The binder, a nanobody, covers a mostly helical surface of a ProQ/FinO domain-containing protein from Rhizobium sp. MHM7A, where a few hydrophobic side chains lie among polar and charged ones. The structures and outcomes described here are all computed predictions, with no experimental test behind them.

Target sequence: MRRSSLAWRRRMAKRLGQQDREAVLDFHKLLAKNHPQTFSDPASPVARLAPLKVGIHRDLCEKYPDVSKKTIRNFVNGYVYHPAYLRLTAVAQTNRIDLEGQVSGVVTEEQAQHSLALMEKHAAERKARQQSKSA

Starting nanobody: EVQLVESGGGLVQAGGSLGLSCSASGLTSGYYNMGWYRQAPGKQREFVARIITERNIKYADTVKGRFTISRDNAKNTVYLQMNSLKPEDTAVYYCSSFDQIDGEYWGQGTLVTVSS

Computed backbone of the complex, before any changes:
């Protein structure tokens, strides 16, 4: 487990209540089992991620109607904005994949700039926390 | 789903000021890019301003120094303060938003008319 990844996971955990975190983890494990070329195993330290199809949460809602829309939204939000995923989407023209592992679109230049801006913000937040702990 | 609602449009004299706002509802995350585009009669829609983070703001050259984009994350609202308005700024102004999950959304637009 990398040090920056641990700090990010602790911040993510603070944003969701315990029941919501458990539901997201259960769903993540299900998706990694059923769609291993699309979603990484939550226990794995190595992500095998490609950028996801824009709007994949709608496909998930359709395929998993017994899973609440809140859980699906929470999962996708946490997965897509994880630092490791942002690094993938910071490269324009990278292929996106759907639930079946098929190419479905690319990362546009605007989307890459969005990811780069978020990565810059997260790096500044890490630096500020480290400085306040030193003070 | 995500809805963007613009307000603040109207008629203003050249040299005047006008503030636009755009309220977003139905957002799935706090990481939305928000921005403004405009379309004058007979012209293509053009970029005006975009905010991703407080440190990542971009303006069209034609509005730099006159327009200011800002946002209130607690209200999920983006603002466009327009100063030193010119007749060339007459257009329908559209709020936009996108993220890595949902893609792109557009508001219905608000008309700004700048009279000479």
């Amino acid at each position: 487990m990398r040090r920056s990844s641990l700090a990010w996971r602790r911040r993510m955990a603070k944003r969701l209540g315990q029941q919501d975190r458990e539901a997201v983890l259960d769903f993540h494990k299900l998706l990694a089992k059923n769609h291993p070329q699309t979603f990484s195993d939550p226990a794995s330290p190595v992500a095998r991620l490609a950028p996801l199809k824009v709007g994949i949460h709608r496909d998930l809602c359709e395929k998993y109607p017994d899973v609440s829309k809140k859980t699906i939204r929470n999962f996708v939000n946490g997965y897509v904005y994880h630092p490791a995923y942002l690094r993938l989407t910071a490269v324009a023209q990278t292929n996106r994949i759907d639930l079946e592992g098929q190419v479905s679109g690319v990362v546009t230049e605007e989307q890459a700039q969005h990811s780069l801006a978020l990565m810059e913000k997260h790096a500044a937040e890490r630096k500020a926390r480290q400085q306040s702990k030193s003070a | 789903e995500v809805q963007l609602v613009e307000s603040g449009g109207g008629l203003v004299q050249a040299g005047g000021s006008l503030g636009l706002s755009c309220s977003a509802s139905g957002l799935t995350s706090g990481y939305y890019n928000m921005g403004w585009y405009r379309q004058a009669p007979g012209k293509q829609r053009e970029f005006v301003a975009r905010i991703i983070t407080e440190r990542n703001i971009k303006y069209a050259d034609t509005v730099k120094g006159r327009f200011t984009i800002s946002r209130d994350n607690a209200k999920n609202t983006v603002y466009l303060q327009m100063n030193s308005l010119k007749p060339e700024d007459t257009a329908v102004y559209y709020c936009s938003s996108f993220d890595q999950i949902d893609g792109e959304y557009w508001g219905q637009g608000t008309l700004v008319t700048v009279s000479s």

Numbering is sequential along each chain rather than by an antibody scheme. At the start, CDR3 sets Gln100 and Ile101 against the target's Val80 and Tyr81, CDR1 reaches its Arg73, Tyr81 and Leu118, and CDR2 lies along its helix from Gln113 to Lys121. Each mutant is built on and compared with the incumbent, the best design so far, and its edits are kept only if it replaces that design.

T28D+I101F is predicted to bind worse than the starting design. In CDR1, Asp28 trades the threonine's packing on target Arg73 for a salt bridge to target Arg15. In CDR3, Phe101 keeps most of the isoleucine's contacts but loses target Tyr81. The ring may fit less well than a branched chain, though either edit could be responsible.

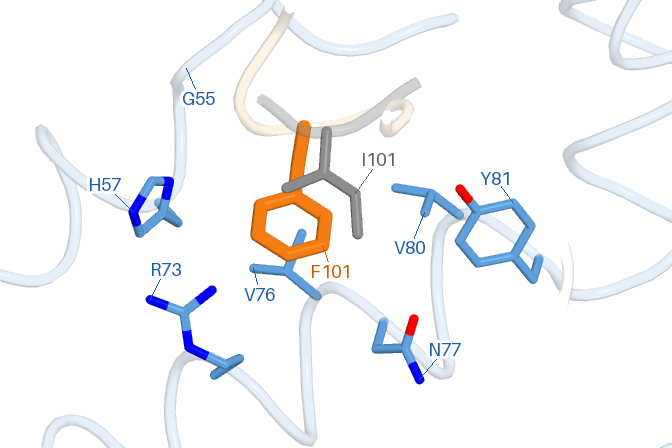
I101F, with the old side chain gray, the new one orange, and target residues including Val76, Val80 and Tyr81 blue. Here and below, any dashes link polar atoms that lie close in one sampled model; the text goes by what most predictions agree on, which may be fewer bonds.

For Y31A+D102L, the predicted effect is negative. Ala31 in CDR1 still touches target Leu118 but gives up Tyr81 and a backbone hydrogen bond to His114. Leu102 in CDR3 rests against target His57, where aspartate made a hydrogen bond. Binder Gln100 also loses two hydrogen bonds, suggesting that the disturbance spreads.

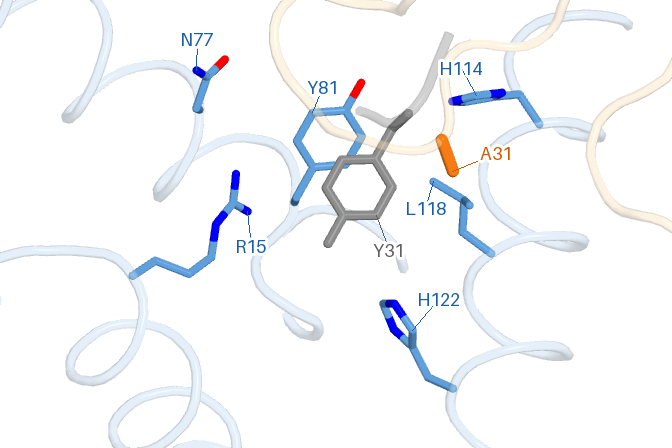
Y31A beside target Tyr81, His114 and Leu118.

D102Y+G103R is expected to hurt badly. In the incumbent, Asp102 hydrogen-bonds to target His57 and Gly103 grazes target Val54. Two bulky replacements could distort CDR3, but the mutant cannot be placed reliably on the target, so no contacts are available to support that idea.

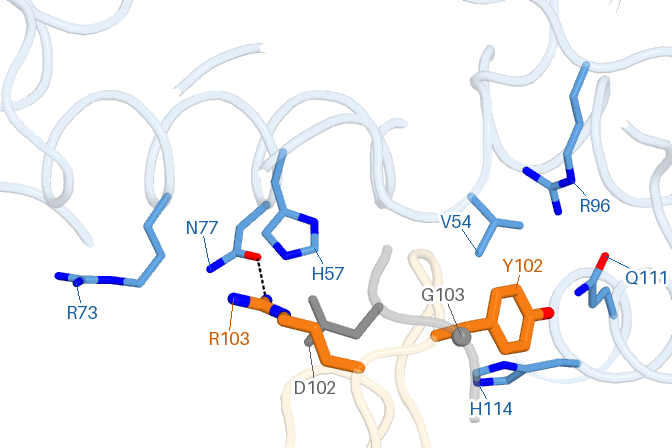
D102Y+G103R with target Val54, His57 and Arg73.

With G30N+F98Q, predicted affinity increases greatly, and this mutant becomes the incumbent. Gly30 in CDR1 had no stable partner, whereas Asn30 bonds to target Asn77 through both backbone and side chain. In CDR3, Gln98 replaces aromatic packing on target Gln111 and His114 with a hydrogen bond to Gln111. Binder Leu27 and Thr28 gain bonds to target Arg73 and His57, respectively. Both new amides plausibly suit their polar surroundings, but their contributions cannot be separated.

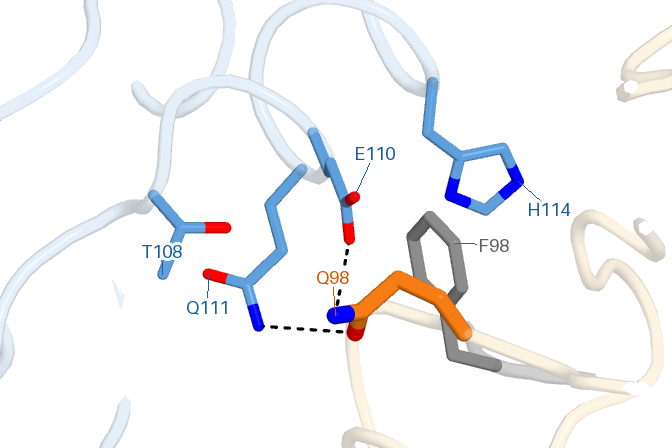
F98Q near target Glu110, Gln111 and His114.

Q100L is predicted to bind far worse. The incumbent's Gln100 packs into a site lined by target Val80, Tyr81 and Thr89 while hydrogen-bonding to target Arg96, Ser115 and the Gln111 backbone. Leucine still packs there, but its side chain can neither donate nor accept a hydrogen bond. Since the edit stands alone, the lost polar network is a likely cause.

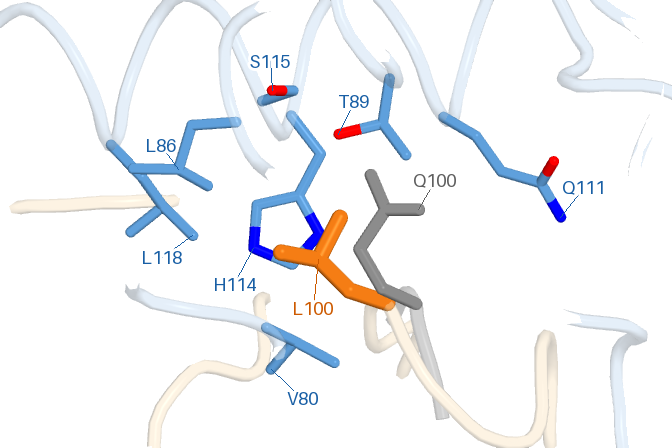
Q100L among target Val80, Thr89, Gln111 and Ser115.

L27A leaves predicted affinity about the same, and leucine stays. This CDR1 position loses its backbone bond to target Arg73, while binder Thr28 leaves target His57 for new contacts with Arg73 and Asn77. The loop seems able to exchange these contacts for others at little cost.

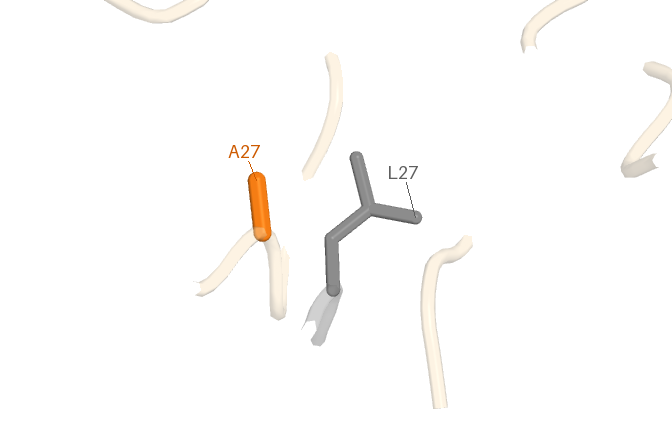
L27A, with the old binder laid onto the new pose and no target residue close enough to draw.

The predicted effect of D99T+I101D, both in CDR3, is strongly negative. Position 99 has only glancing contact before and after. Asp101 forms a salt bridge with target Arg73 but loses the isoleucine's packing on target His57 and Asn77. Placing a carboxylate against the target's Val76 and Val80 may cost more than the bridge repays, although D99T could contribute too.

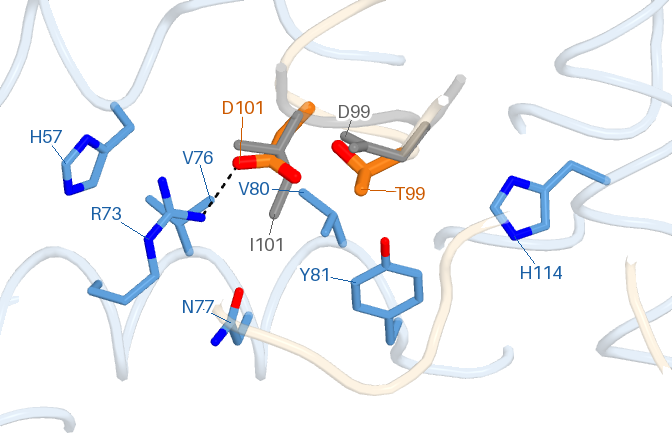
D99T+I101D with target Arg73, Val76, Val80 and Tyr81.

Predicted affinity decreases sharply with T53I+D99N. In CDR2, Ile53 turns a light touch into packing on target His114, Ala117 and Leu118, and binder Arg50 gains a salt bridge to target Glu110. Asn99 stays peripheral, and binder Leu27 loses its backbone bond. These contacts do not explain so large a decline. Asp99 may help shape CDR3, but neither of its replacements is made alone.

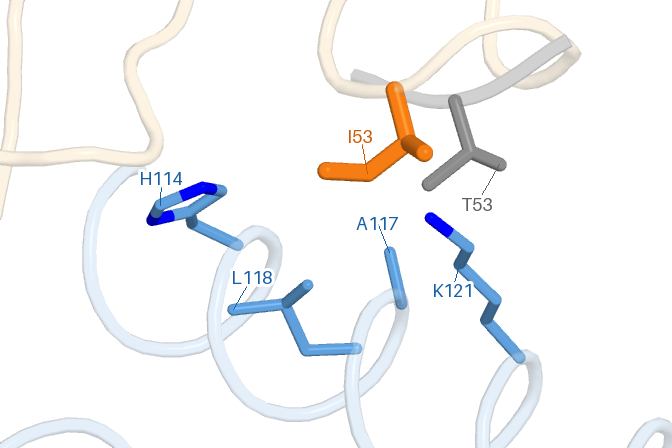
T53I against target His114, Ala117 and Leu118.

Y32V is expected to help, and it is carried forward. Tyrosine and valine alike only skim target His114 from this CDR1 position. The gains lie elsewhere: binder Tyr31 recovers its backbone bond to target His114, and binder Thr53 settles against target Lys121. The smaller side chain may act indirectly by letting the loops seat better.

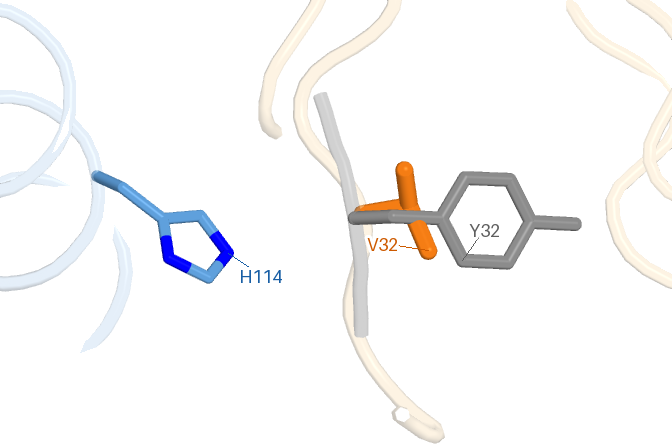
Y32V beside target His114.

N56S+I101L is predicted to bind much worse. The shorter Ser56 in CDR2 scarcely reaches target Ala117, against which asparagine rested. Leu101 retains the backbone bond to target Gly55 and contact with both target valines, but loses His57 and Asn77. Leucine is about as hydrophobic as isoleucine, so any part it plays probably comes from its different branching.

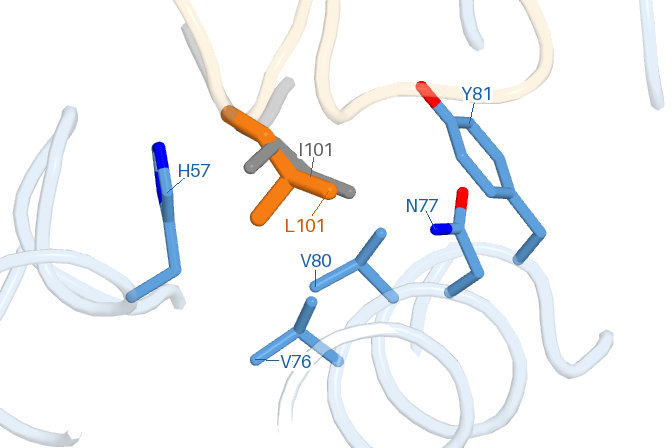
I101L among target His57, Val76, Asn77 and Val80.

R55E+Q98N has a positive predicted effect, and both edits join the incumbent. Where Gln98 was packing against target Glu110 and Gln111, the shorter Asn98 hydrogen-bonds to both. In CDR2, Arg55 lay loosely near target Glu120, and Glu55 lies just as loosely near target Lys121. The new bonds offer the more visible explanation, but the charge reversal may also matter.

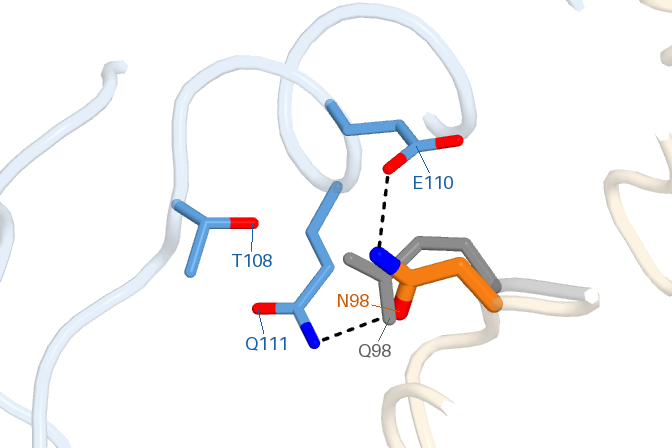
Q98N near target Thr108, Glu110 and Gln111.

T28I+N98S is expected to hurt considerably. Ile28 preserves the backbone bonds to target Arg73 and Asn77 but lacks the hydroxyl that bonded to target His57. Ser98 loses the bonds to target Glu110 and Gln111, perhaps because it is too short. Polar contacts thus disappear from CDR1 and CDR3 together.

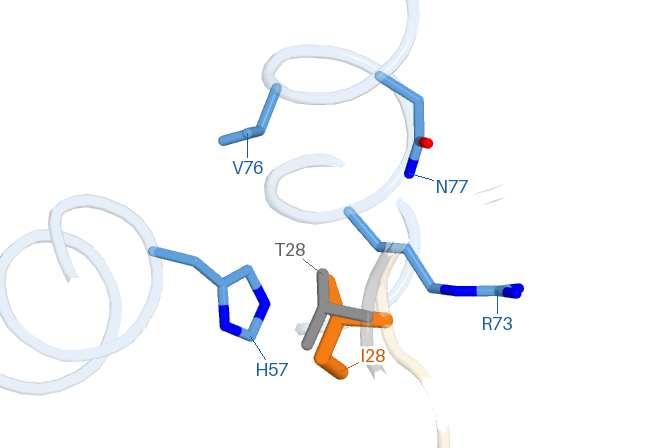
T28I with target His57, Arg73 and Asn77.

With S29N, predicted affinity decreases steeply. Ser29 in CDR1 hydrogen-bonds to target Tyr81, while asparagine stays against that ring but bonds to target Asn77 instead. Binder Leu27 and Thr28 lose contacts too, although similar losses were tolerated in L27A. The small hydroxyl appears to provide a fit that the larger amide cannot reproduce, despite new contacts elsewhere.

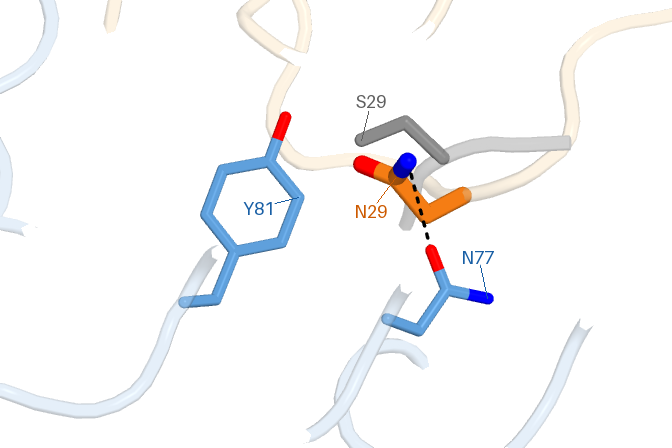
S29N beside target Asn77 and Tyr81, with the old binder laid onto the new pose.

For N98S+G103N, the predicted effect is again strongly negative. Ser98 once more fails to bond to target Glu110 and Gln111, and Asn103 merely brushes target Arg58. Two declines sharing N98S cast suspicion on serine, but replacing a flexible glycine could also strain CDR3.

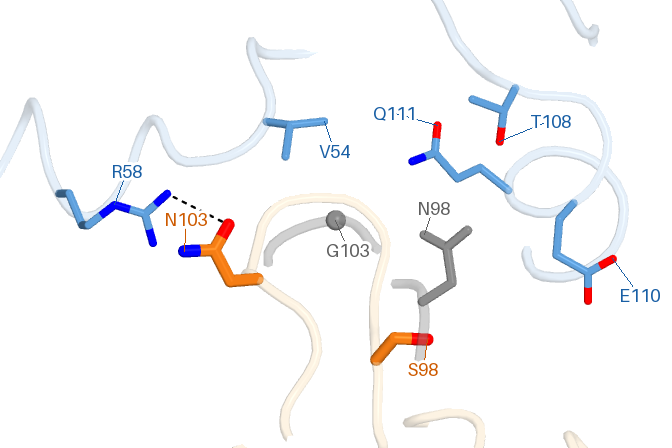
N98S+G103N with target Arg58, Glu110 and Gln111.

N30S is predicted to bind about as well as the incumbent and is not adopted. Serine keeps both the backbone and side-chain hydrogen bonds to target Asn77, giving up only the packing. This suggests that bonding matters more than bulk at this CDR1 position.

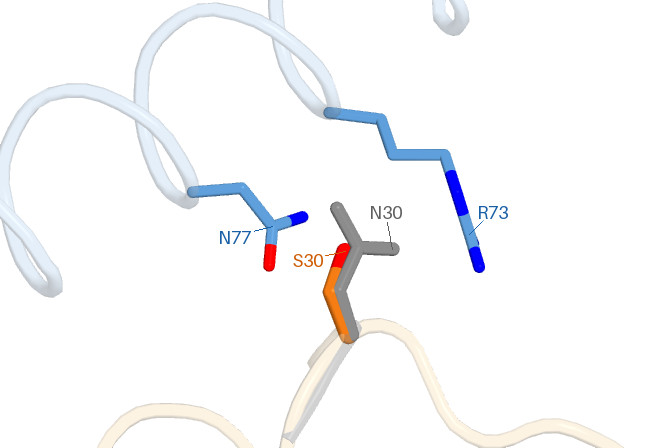
N30S near target Arg73 and Asn77.

Q100L+I101Y is expected to hurt severely. Leu100 again forfeits the hydrogen bonds to target Arg96, Ser115 and Gln111, while Tyr101 keeps the same partners as isoleucine. Q100L was already very costly alone, so this mutant says little about tyrosine at 101.

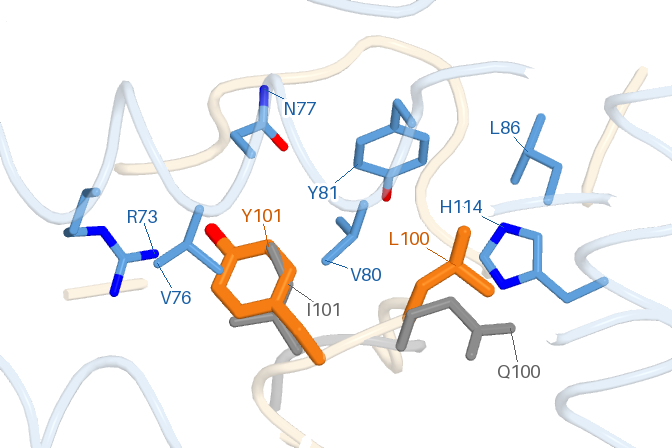
Q100L+I101Y among target Val76, Val80, Tyr81 and His114.

N98Y+E104N, another CDR3 pair, is predicted to bind far worse. Asn104 removes a negative charge from beside target Glu110, which should ease repulsion. However, Tyr98 loses the bonds to target Glu110 and Gln111, and binder Asn33 loses its own bond to Glu110. A large ring in this polar patch may outweigh any electrostatic relief.

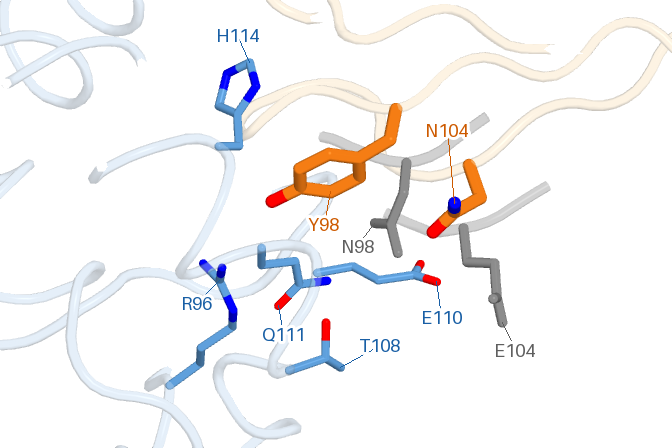
N98Y+E104N with target Glu110, Gln111 and His114.

The predicted effect of Y31K+Y105K is roughly neutral, so the incumbent stands. Lys31 keeps the packing on target Tyr81, presumably through its long aliphatic stem, and the backbone bond to target His114, but loses target Arg15 and Leu118. In CDR3, Lys105 brings a like charge near target Arg58. New bonds from binder Ser29 and Gln100 may offset these costs.

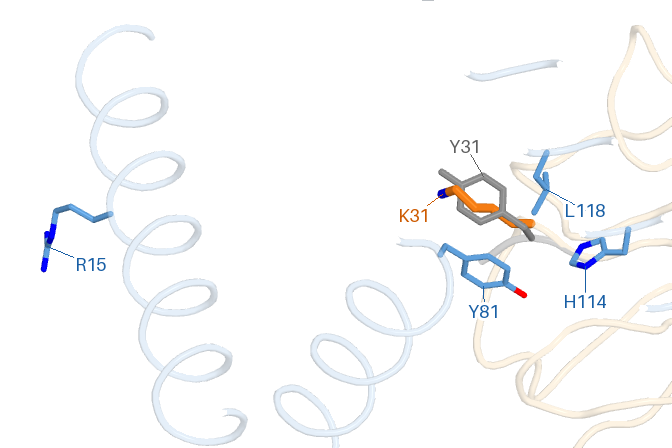
Y31K beside target Arg15, Tyr81, His114 and Leu118.

The best design overall carries G30N+Y32V+R55E+F98N, with position 98 reached by way of glutamine. It is predicted to bind far better than the start, and its interface is modelled with confidence.

Final nanobody: EVQLVESGGGLVQAGGSLGLSCSASGLTSNYVNMGWYRQAPGKQREFVARIITEENIKYADTVKGRFTISRDNAKNTVYLQMNSLKPEDTAVYYCSSNDQIDGEYWGQGTLVTVSS

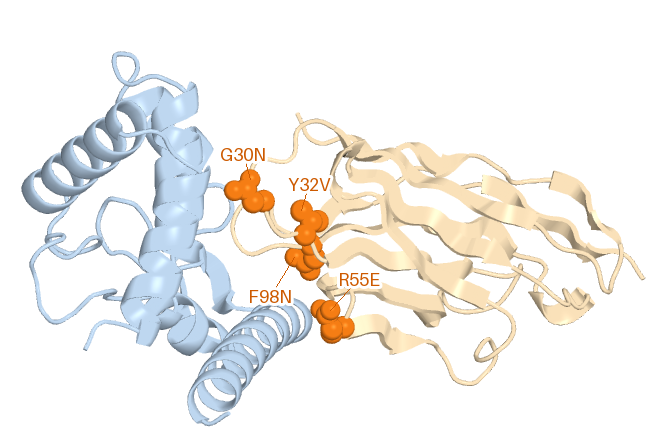
The whole final complex, with the target pale blue, the binder pale orange and side chains that differ from the start as orange spheres.

Against this target, the predictions favor an interface carried by CDR1 and CDR3, with CDR2 resting on the helix around target Ala117. In CDR3 they favor glutamine at 100 to bond with target Arg96, Gln111 and Ser115. On the evidence of paired edits, they also favor asparagine at 98 for target Glu110 and Gln111, and the branched, nonpolar isoleucine at 101 against target His57, Val76, Asn77 and Val80.

In CDR1, the preferred pattern is threonine at 28, serine at 29 for target Tyr81, and a small hydrogen-bonding residue, asparagine or serine, at 30 for target Asn77. Position 31 appears to need enough length to lie against target Tyr81, and valine is preferred to tyrosine at 32.

The clearest things to avoid are leucine at 100 and asparagine at 29, each predicted to be very costly alone. Serine or tyrosine at 98, and replacements of binder Thr28, Asp99, Ile101, Asp102 or Gly103, also fare poorly, though always alongside another edit. Extra packing or a new salt bridge is no assurance of better predicted binding here, and the predictions lean toward polar side chains sized to meet their partners.